# Reshaping a nanobody against ribosomal protein bS20, one round at a time

The target is small ribosomal subunit protein bS20 from the PVC group of bacteria, possibly shown as a single domain. It is a helical protein, rich in lysine and arginine, that binds ribosomal RNA.

Target sequence: MAEEKSEKNKKTRRPSPLKRDIQDERRRLHNKQFRSRVRTTIRVLQEALQASDKAKHTEMLSELFSLMDKGVKTGVFKQNKADRTKSRFAKTA

The binder is a nanobody, numbered here sequentially along its chain.

Starting design: QVQLVESGGGSVQAGGSLRLSCAASGQTSDIITMGWFRQAPGKEREGVAALITLGDITYYADSVKGRFTVSLDNAKNTVYLQMNSLKPEDTALYYCAAIENYVKNIFSASSYDYWGQGTQVTVSA

Computed backbone of the complex, before any changes:
Amino acid sequence: MAEEKSEKNKKTRRPSPLKRDIQDERRRLHNKQFRSRVRTTIRVLQEALQASDKAKHTEMLSELFSLMDKGVKTGVFKQNKADRTKSRFAKTA
Amino acid sequence: QVQLVESGGGSVQAGGSLRLSCAASGQTSDIITMGWFRQAPGKEREGVAALITLGDITYYADSVKGRFTVSLDNAKNTVYLQMNSLKPEDTALYYCAAIENYVKNIFSASSYDYWGQGTQVTVSA
Repeated sequence: MAEEKSEKNKKTRRPSPLKRDIQDERRRLHNKQFRSRVRTTIRVLQEALQASDKAKHTEMLSELFSLMDKGVKTGVFKQNKADRTKSRFAKTA
Repeated sequence: QVQLVESGGGSVQAGGSLRLSCAASGQTSDIITMGWFRQAPGKEREGVAALITLGDITYYADSVKGRFTVSLDNAKNTVYLQMNSLKPEDTALYYCAAIENYVKNIFSASSYDYWGQGTQVTVSA
């Protein structure tokens, strides 16, 4: 928004701070919950690898790739980070 | 390439605490797994703690669980090992290790590609 600064003079630029704060908090919570899902998926993936549970490992790797793609689509990750993460985790399978 | 330098070792009485540091340099953004290992005289090198950098996921050997904490400071490219309630059997040369992948055997020294020179920890009774 070019912002209401330009007519300023005084009072005309008064966005709704409460609405912006609510939207900022919702985005922050979403990103935190999403990163928590990624962390849990990687933990289960590592544990399945250590236990030689190939079926669970394959399942969790697929879920990790899906989360990386969702992270790019929703702006949590840049594409290069997601591609690099997927490539590295695929090599261990 | 990655270089690792440990520091923070020293002598302490049983029950005391020390914090080890492992400063990483070079292409550190590619590191996926970091581990702490130790080797006492006459014994094989053993893994004691490890961290997966994406998500800060930590693992501990049973012998140190509840006493040691591994953590990562991304801004300083430094991994720490906080060692509390130290016992004489914790006396060893402590090594930091890293690899650009996650690994099946996170406590096996053969899983890791990059190693520091070690820092000595001595715990007296």

Structures and outcomes alike are computed, not measured, so whether any of these designs really binds is unknown.

The starting design is modelled with all three CDR loops against the target. In CDR1, the binder's Asp30 forms a salt bridge with the target's Arg88, and Ile32 rests on Arg88 and Phe89. In CDR2, Ile52, Leu54 and Ile57 gather around the target's Ile42, Tyr59 lies against Gln46, and the backbone of Gly55 hydrogen-bonds to Arg39. In CDR3, Tyr102 spans Leu45, Leu49, Phe89 and Thr92, while Lys104 reaches Leu49 and Ser52.

Each round applies one or more substitutions to the baseline, the best design so far. A design that ranks better in predicted binding becomes the new baseline; otherwise the baseline stays.

## Round 1: Ser108 to Arg

Ser108 to Arg, in CDR3, ranks about the same as the baseline, which stays as it is. Ser108 has no steady contact with the target, and the model cannot place Arg108 with confidence. The added length and positive charge find no clear partner, perhaps because so much of the target is itself positive.

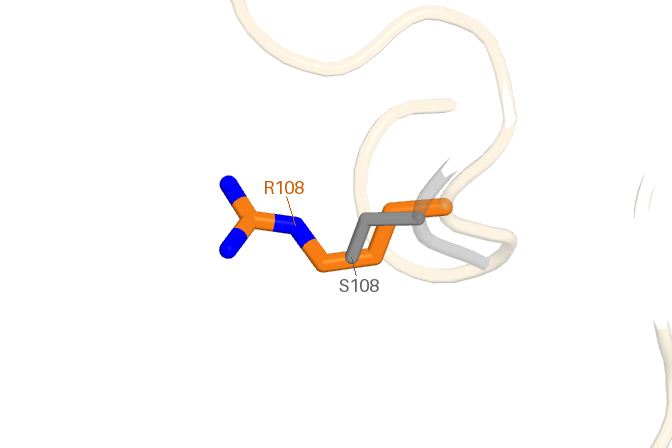
Ser108 to Arg, with the old side chain in gray and the new one in orange; no target residue, which would be blue, is close enough to be drawn. Only one of the repeated predictions is pictured each time, with dashes for its possible hydrogen bonds; the text counts only contacts that most of the models share.

## Round 2: Ile57 to Val, Asn101 to Tyr

Ile57 to Val in CDR2 and Asn101 to Tyr in CDR3 together rank better, and both carry forward. Val57 keeps its predecessor's contacts with the target's Arg39, Ile42 and Arg43. Asn101 hydrogen-bonds to Thr92; Tyr101 instead lies against Arg88, Lys91 and Ala93. The binder's Lys104 also gains a backbone hydrogen bond to Gln46 and contact with Gln50. Tyrosine's larger surface may help, but the pair is not separated.

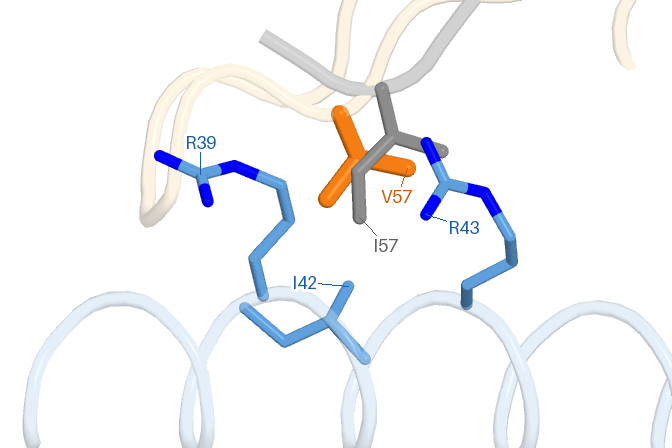
Ile57 to Val, near the target's Arg39, Ile42 and Arg43.

## Round 3: Gly55 to Leu, Tyr59 to Trp, Ile106 to Phe

Combining Gly55 to Leu and Tyr59 to Trp in CDR2 with Ile106 to Phe in CDR3 ranks far worse, so the baseline stands. Before the change, Gly55 offers its backbone to the target's Arg39, Tyr59 covers Gln46, and Ile106 only grazes Gln46. Afterwards the model finds no binding arrangement it trusts. All three side chains grow, so crowding is a plausible cause, though no single one can be blamed.

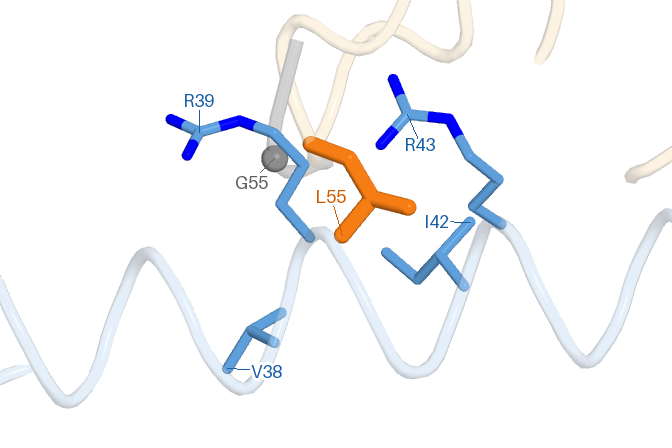
Gly55 to Leu, laid onto the earlier design's pose, near the target's Val38, Arg39, Ile42 and Arg43.

## Round 4: Thr58 to Ile, Tyr102 to Ser

With Thr58 to Ile in CDR2 and Tyr102 to Ser in CDR3, the design ranks far worse and is set aside. Thr58 has only a marginal contact with the target's Arg43. Tyr102 does much more, touching Leu45, Gln46, Leu49, Phe89 and Thr92 and both touching and hydrogen-bonding to His57. The variant has no dependable pose. Serine lacks the aromatic ring that covers this surface, a likely but unisolated reason.

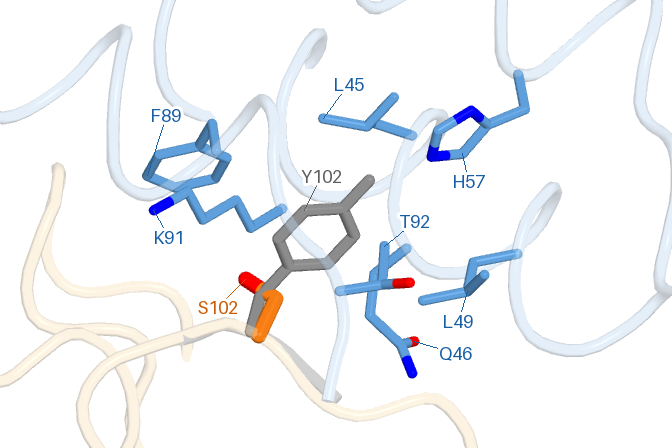
Tyr102 to Ser, laid onto the earlier design's pose, near target residues including Leu45, Leu49, His57 and Phe89.

## Round 5: Ile106 to Leu

Ile106 to Leu, alone in CDR3, ranks better and joins the baseline. Ile106 makes only slight contact with the target's Gln46, whereas Leu106 rests firmly against it. The two side chains are equally greasy and equal in size, so the different branching of leucine probably matters. As a lone substitution, it earns the predicted gain.

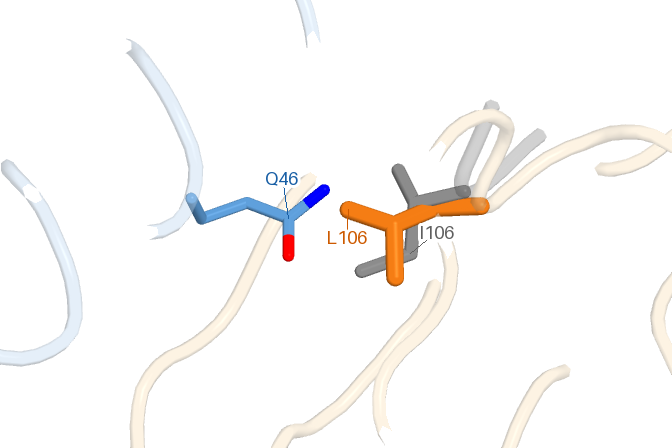
Ile106 to Leu, beside the target's Gln46.

## Round 6: Ile52 to Leu, Tyr59 to Val

Ile52 to Leu and Tyr59 to Val, both in CDR2, rank far worse as a pair; neither is kept. In the baseline, Ile52 touches the target's Ile42 and Tyr59 covers Gln46. The variant's pose is too uncertain to read new contacts from. Valine is much smaller than tyrosine and has no ring, so lost coverage of Gln46 may contribute, but the effect of Leu52 cannot be separated.

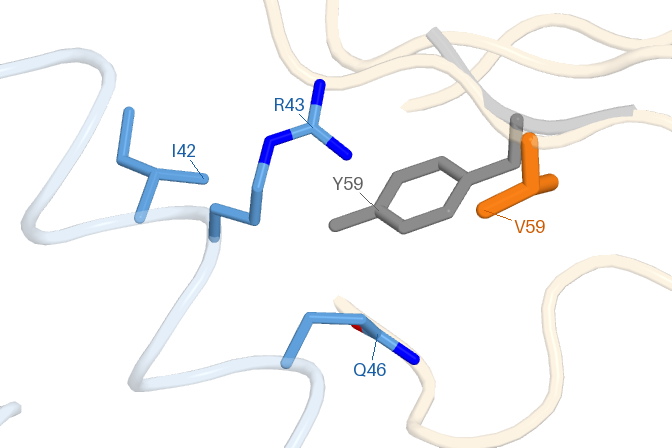
Tyr59 to Val, laid onto the earlier design's pose, near the target's Ile42, Arg43 and Gln46.

## Round 7: Ile32 to Thr, Thr58 to Lys, Asp113 to Ala

Ile32 to Thr in CDR1, Thr58 to Lys in CDR2 and Asp113 to Ala in CDR3 together rank worse, leaving the baseline unchanged. Thr32 still touches the target's Arg88 but leaves Phe89, as might be expected of a smaller, more polar side chain. Position 58 loses its backbone hydrogen bond to Arg43, and the binder's Tyr101 loses one to Arg88. A new backbone-to-backbone bond from Tyr102 to Ala93 does not make up for this. Position 113 has no steady target contact either way.

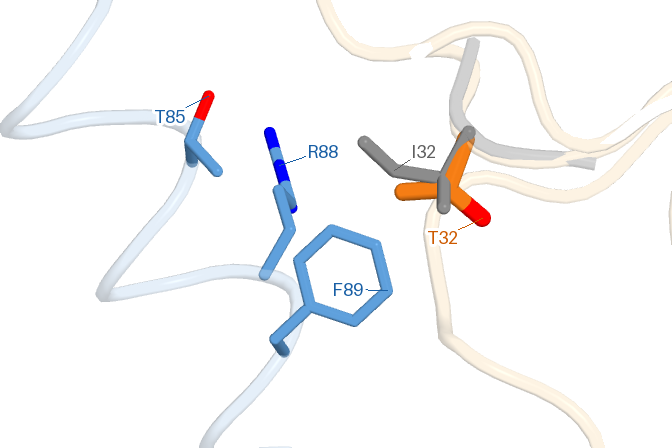
Ile32 to Thr, near the target's Thr85, Arg88 and Phe89.

## Round 8: Lys104 to Thr

Lys104 to Thr, a lone CDR3 substitution, ranks worse and is dropped. Both residues keep the backbone hydrogen bond to the target's Gln46 and contact with Leu49. Threonine loses lysine's hydrogen bond to Ser52 and its contact with Gln50, probably because it is shorter. Tyr102 gains a backbone-to-backbone bond with Ala93, without rescuing the ranking.

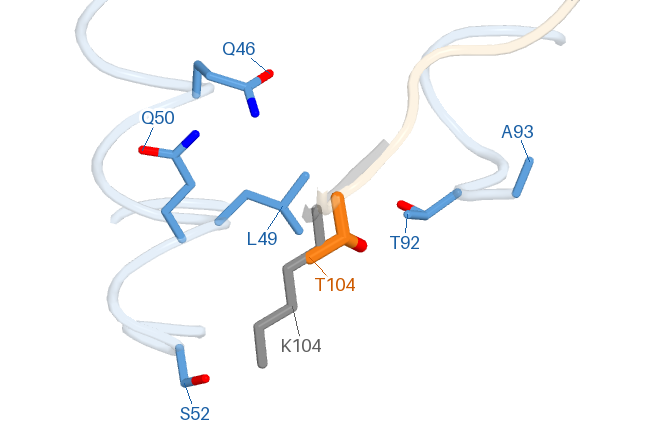
Lys104 to Thr, near target residues including Gln46, Leu49, Gln50 and Ser52.

## Round 9: Ser29 to Thr, Asp30 to Glu, Leu54 to Asp

Ser29 to Thr and Asp30 to Glu in CDR1, joined by Leu54 to Asp in CDR2, rank far worse, and the baseline holds. Here Ser29 brushes the target's Lys81, Asp30 forms salt bridges with Arg84 and Arg88, and Leu54 nestles among Val38, Ile42, Met68, Phe77 and Phe89. No trustworthy pose survives. Putting a charged aspartate among those greasy side chains is a likely problem, but the trio hides each share.

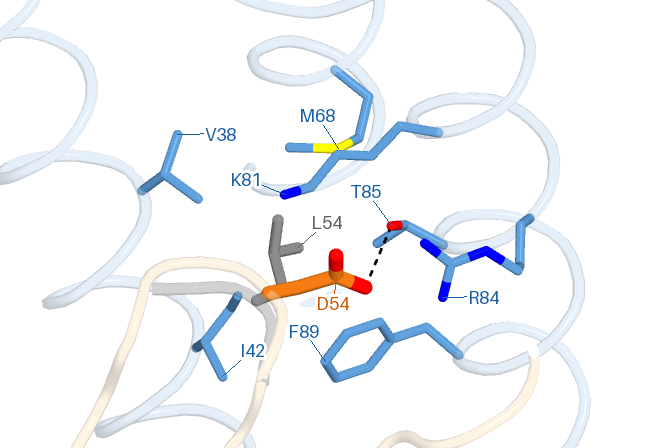
Leu54 to Asp, near target residues including Val38, Ile42, Met68 and Phe89.

## Round 10: Met34 to Leu, Tyr101 to Gln, Val103 to Ile

Met34 to Leu in CDR1, with Tyr101 to Gln and Val103 to Ile in CDR3, ranks better, and all three enter the baseline. Gln101 gives up Tyr101's hydrogen bond and contact with the target's Arg88, as well as its contact with Lys91, keeping only Ala93. Ile103 keeps the backbone hydrogen bond to Gln46 and adds contact with Ala93, perhaps through its slightly larger side chain. Leu54 also reaches Leu64. Position 34 never steadily touches the target, and the trio's gain cannot be divided.

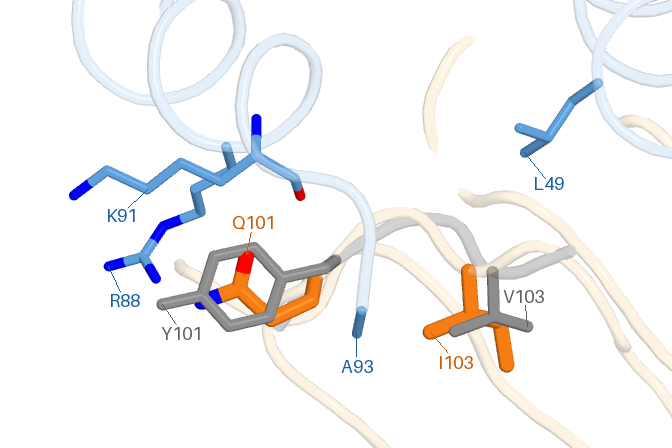
Tyr101 to Gln and Val103 to Ile, near the target's Leu49, Arg88, Lys91 and Ala93.

## Round 11: Ile32 to Thr, Thr33 to Ile

Ile32 to Thr and Thr33 to Ile, neighbors in CDR1, rank better together and are carried forward. Thr32 now makes only faint contact with the target's Arg88, and position 33 makes none. Meanwhile Asp30 adds a backbone hydrogen bond to Arg88, while Leu54 loses Leu64 and Phe89. The extra bond may help, but the mixed contacts do not settle why the pair gains.

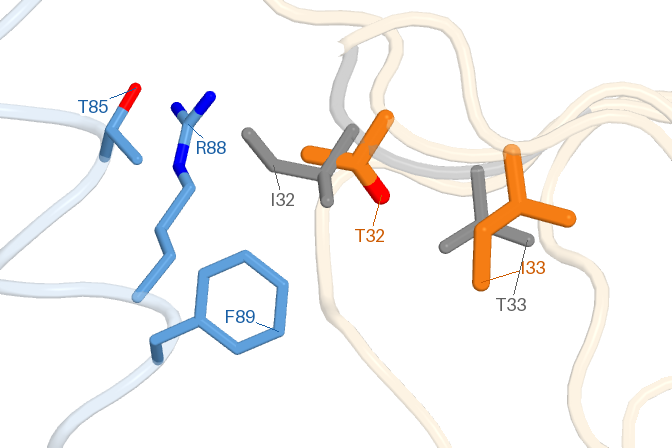
Ile32 to Thr and Thr33 to Ile, near the target's Thr85, Arg88 and Phe89.

## Round 12: Leu54 to Glu, Gln101 to Asn

Leu54 to Glu in CDR2 and Gln101 to Asn in CDR3 rank far worse, so neither is adopted. Glu54 gains a salt bridge with the target's Lys81 but loses contact with Val38, Met68 and Phe77. Position 101 touches the target only lightly before and after. Elsewhere, Asp30 loses its salt bridge with Arg84. A charged side chain probably suits this largely greasy patch poorly, even with a lysine nearby.

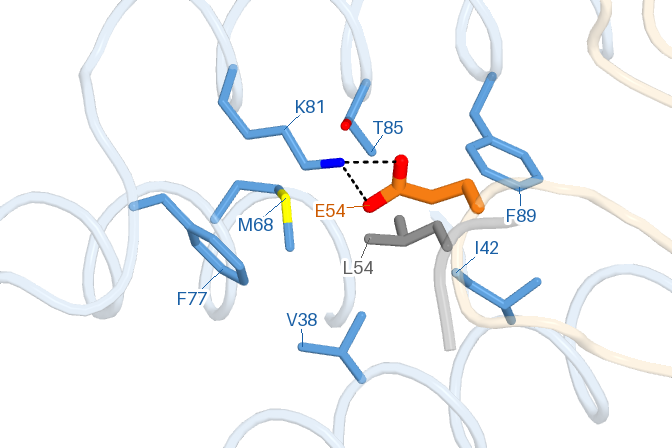
Leu54 to Glu, near target residues including Val38, Met68, Phe77 and Lys81.

## Round 13: Thr58 to Lys, Asp113 to Ala

Thr58 to Lys in CDR2 and Asp113 to Ala in CDR3 rank better, and the baseline takes in both. Neither position has a steady contact with the target before or after, so the contacts do not explain the gain. The same two substitutions appear in round 7, alongside Ile32 to Thr and on an earlier baseline, where the set ranks worse.

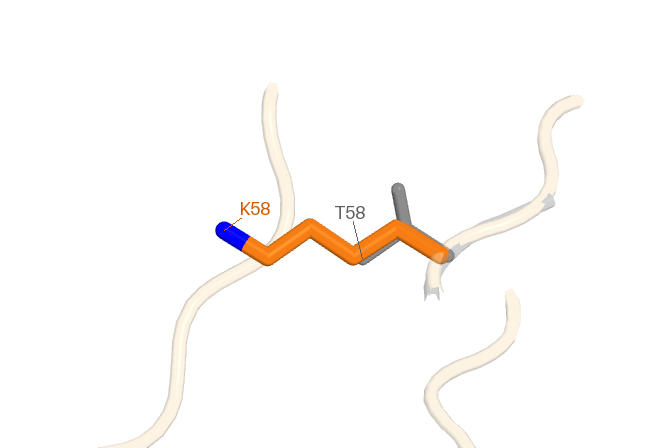
Thr58 to Lys, with no target residue close enough to be drawn.

## Round 14: Asp30 to Ser, Leu54 to Ile

Asp30 to Ser in CDR1 and Leu54 to Ile in CDR2 rank far worse, and the baseline is untouched. Asp30 holds the target's Arg84 and Arg88 by salt bridges, while Leu54 fills the patch of Val38, Ile42, Met68, Phe77 and Thr85. No reliable pose remains. Serine has no negative charge to offer the arginines, a plausible cause, though Ile54 may share it.

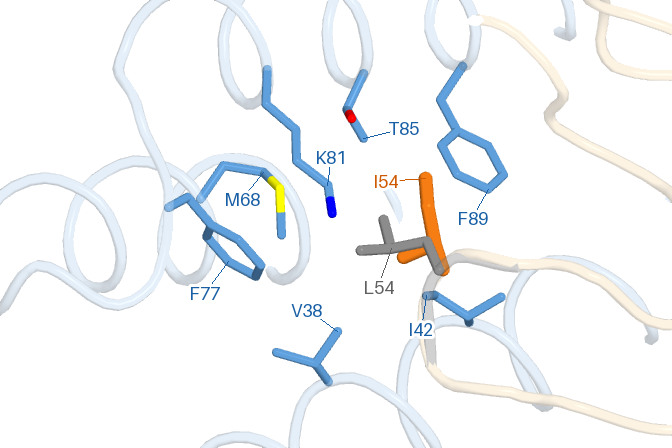
Leu54 to Ile, laid onto the earlier design's pose, near target residues including Val38, Ile42, Met68 and Phe77.

## Round 15: Tyr59 to Thr, Tyr102 to Arg

Tyr59 to Thr in CDR2 and Tyr102 to Arg in CDR3 rank far worse; both tyrosines stay. Tyr59 covers the target's Gln46, and Tyr102 now rests on Arg88 and Phe89. The variant cannot be placed with confidence. Arg102 would bring positive charge towards the target's Arg88, so repulsion is one likely factor, unseparated from the loss of Tyr59.

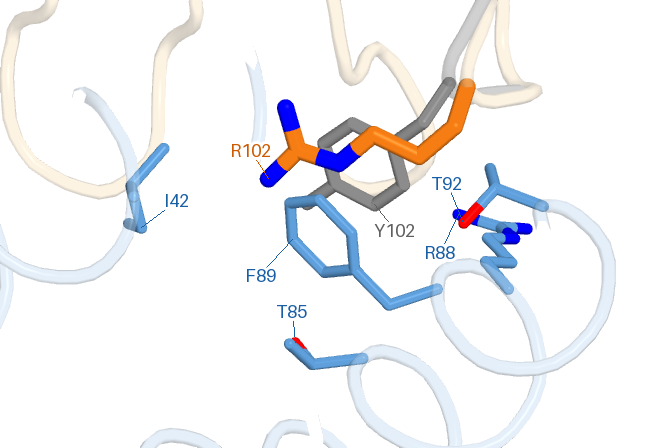
Tyr102 to Arg, laid onto the earlier design's pose, near target residues including Arg88, Phe89 and Thr92.

## Round 16: Val57 to Glu, Lys104 to Gln

Val57 to Glu in CDR2 and Lys104 to Gln in CDR3 rank far worse and go no further. Glu57 keeps its predecessor's contacts and adds a salt bridge with the target's Arg39. Gln104 keeps the backbone bond to Gln46 and gains a side-chain bond to the backbone of Leu49, but loses Ser52 and Gln50. Glu100 also loses its backbone bond to Arg88. These mixed changes do not fully explain so large a drop.

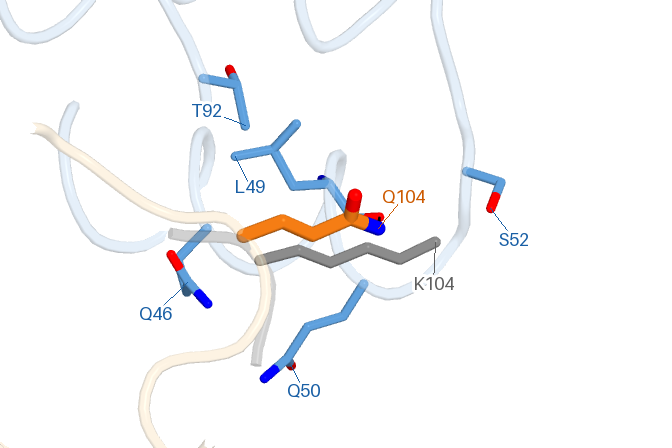
Lys104 to Gln, near target residues including Gln46, Leu49, Gln50 and Ser52.

## Round 17: Ile103 to Val, Leu106 to Trp

Ile103 to Val and Leu106 to Trp, both in CDR3, rank far worse, and the baseline remains. Val103 loses the steady backbone hydrogen bond to the target's Gln46, and Trp106 has no steady contact where Leu106 touches Gln46. Ile52 loses Gln46 as well. Tryptophan's bulk may disturb this close-fitting area, though Val103 could contribute.

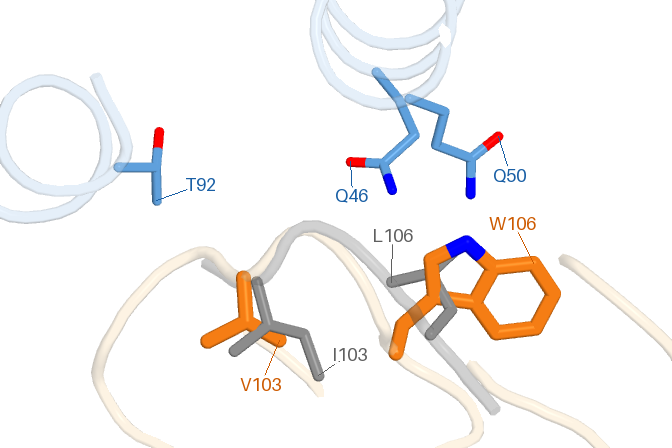
Ile103 to Val and Leu106 to Trp, near the target's Gln46, Gln50 and Thr92.

## The final design

The baseline from round 13 is the overall best, and it ranks far better than the starting design. It carries Thr32, Ile33, Leu34, Val57, Lys58, Gln101, Ile103, Leu106 and Ala113.

Final design: QVQLVESGGGSVQAGGSLRLSCAASGQTSDITILGWFRQAPGKEREGVAALITLGDVKYYADSVKGRFTVSLDNAKNTVYLQMNSLKPEDTALYYCAAIEQYIKNLFSASSYAYWGQGTQVTVSA

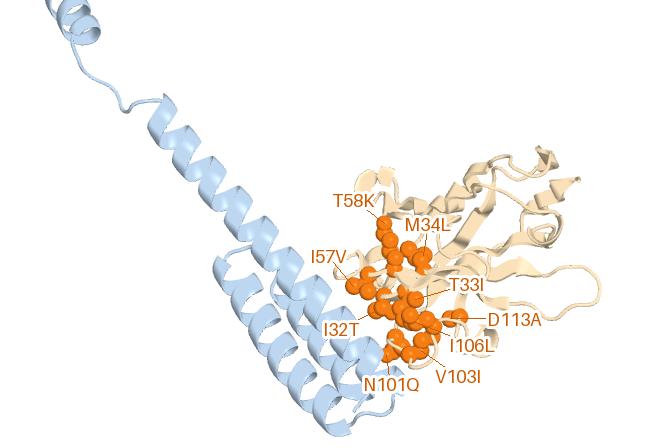
The whole final complex, with the target in pale blue, the binder in pale orange, and the side chains that differ from the start as orange spheres.

## What this target wants from a binder

The predictions favor a negative charge at binder position 30, facing the target's Arg84 and Arg88. Aspartate is the choice to keep: glutamate and serine both appear only in sets that rank far worse. Position 54 calls for a greasy side chain against Val38, Ile42, Met68 and Phe77. Leucine serves there, while aspartate, glutamate and even isoleucine all feature in failed combinations.

Tyrosine looks worth keeping at 59, over Gln46, and at 102, by Arg88 and Phe89, although every replacement tried came with a companion. The same doubt covers keeping Gly55, Ile52 and a small greasy residue at 57. At 104, lysine is the better supported choice, since threonine alone ranks worse. At 106, leucine alone improves on isoleucine, and the larger aromatics appear only in losing sets. Isoleucine at 103 fits both rounds that test it, again in company.

Positions 32, 58, 101 and 113 are harder to read, because their effects seem to depend on the rest of the design. The broader caution is that a new salt bridge, as at 54 or 57, does not guarantee a better predicted binder if it comes with losses elsewhere.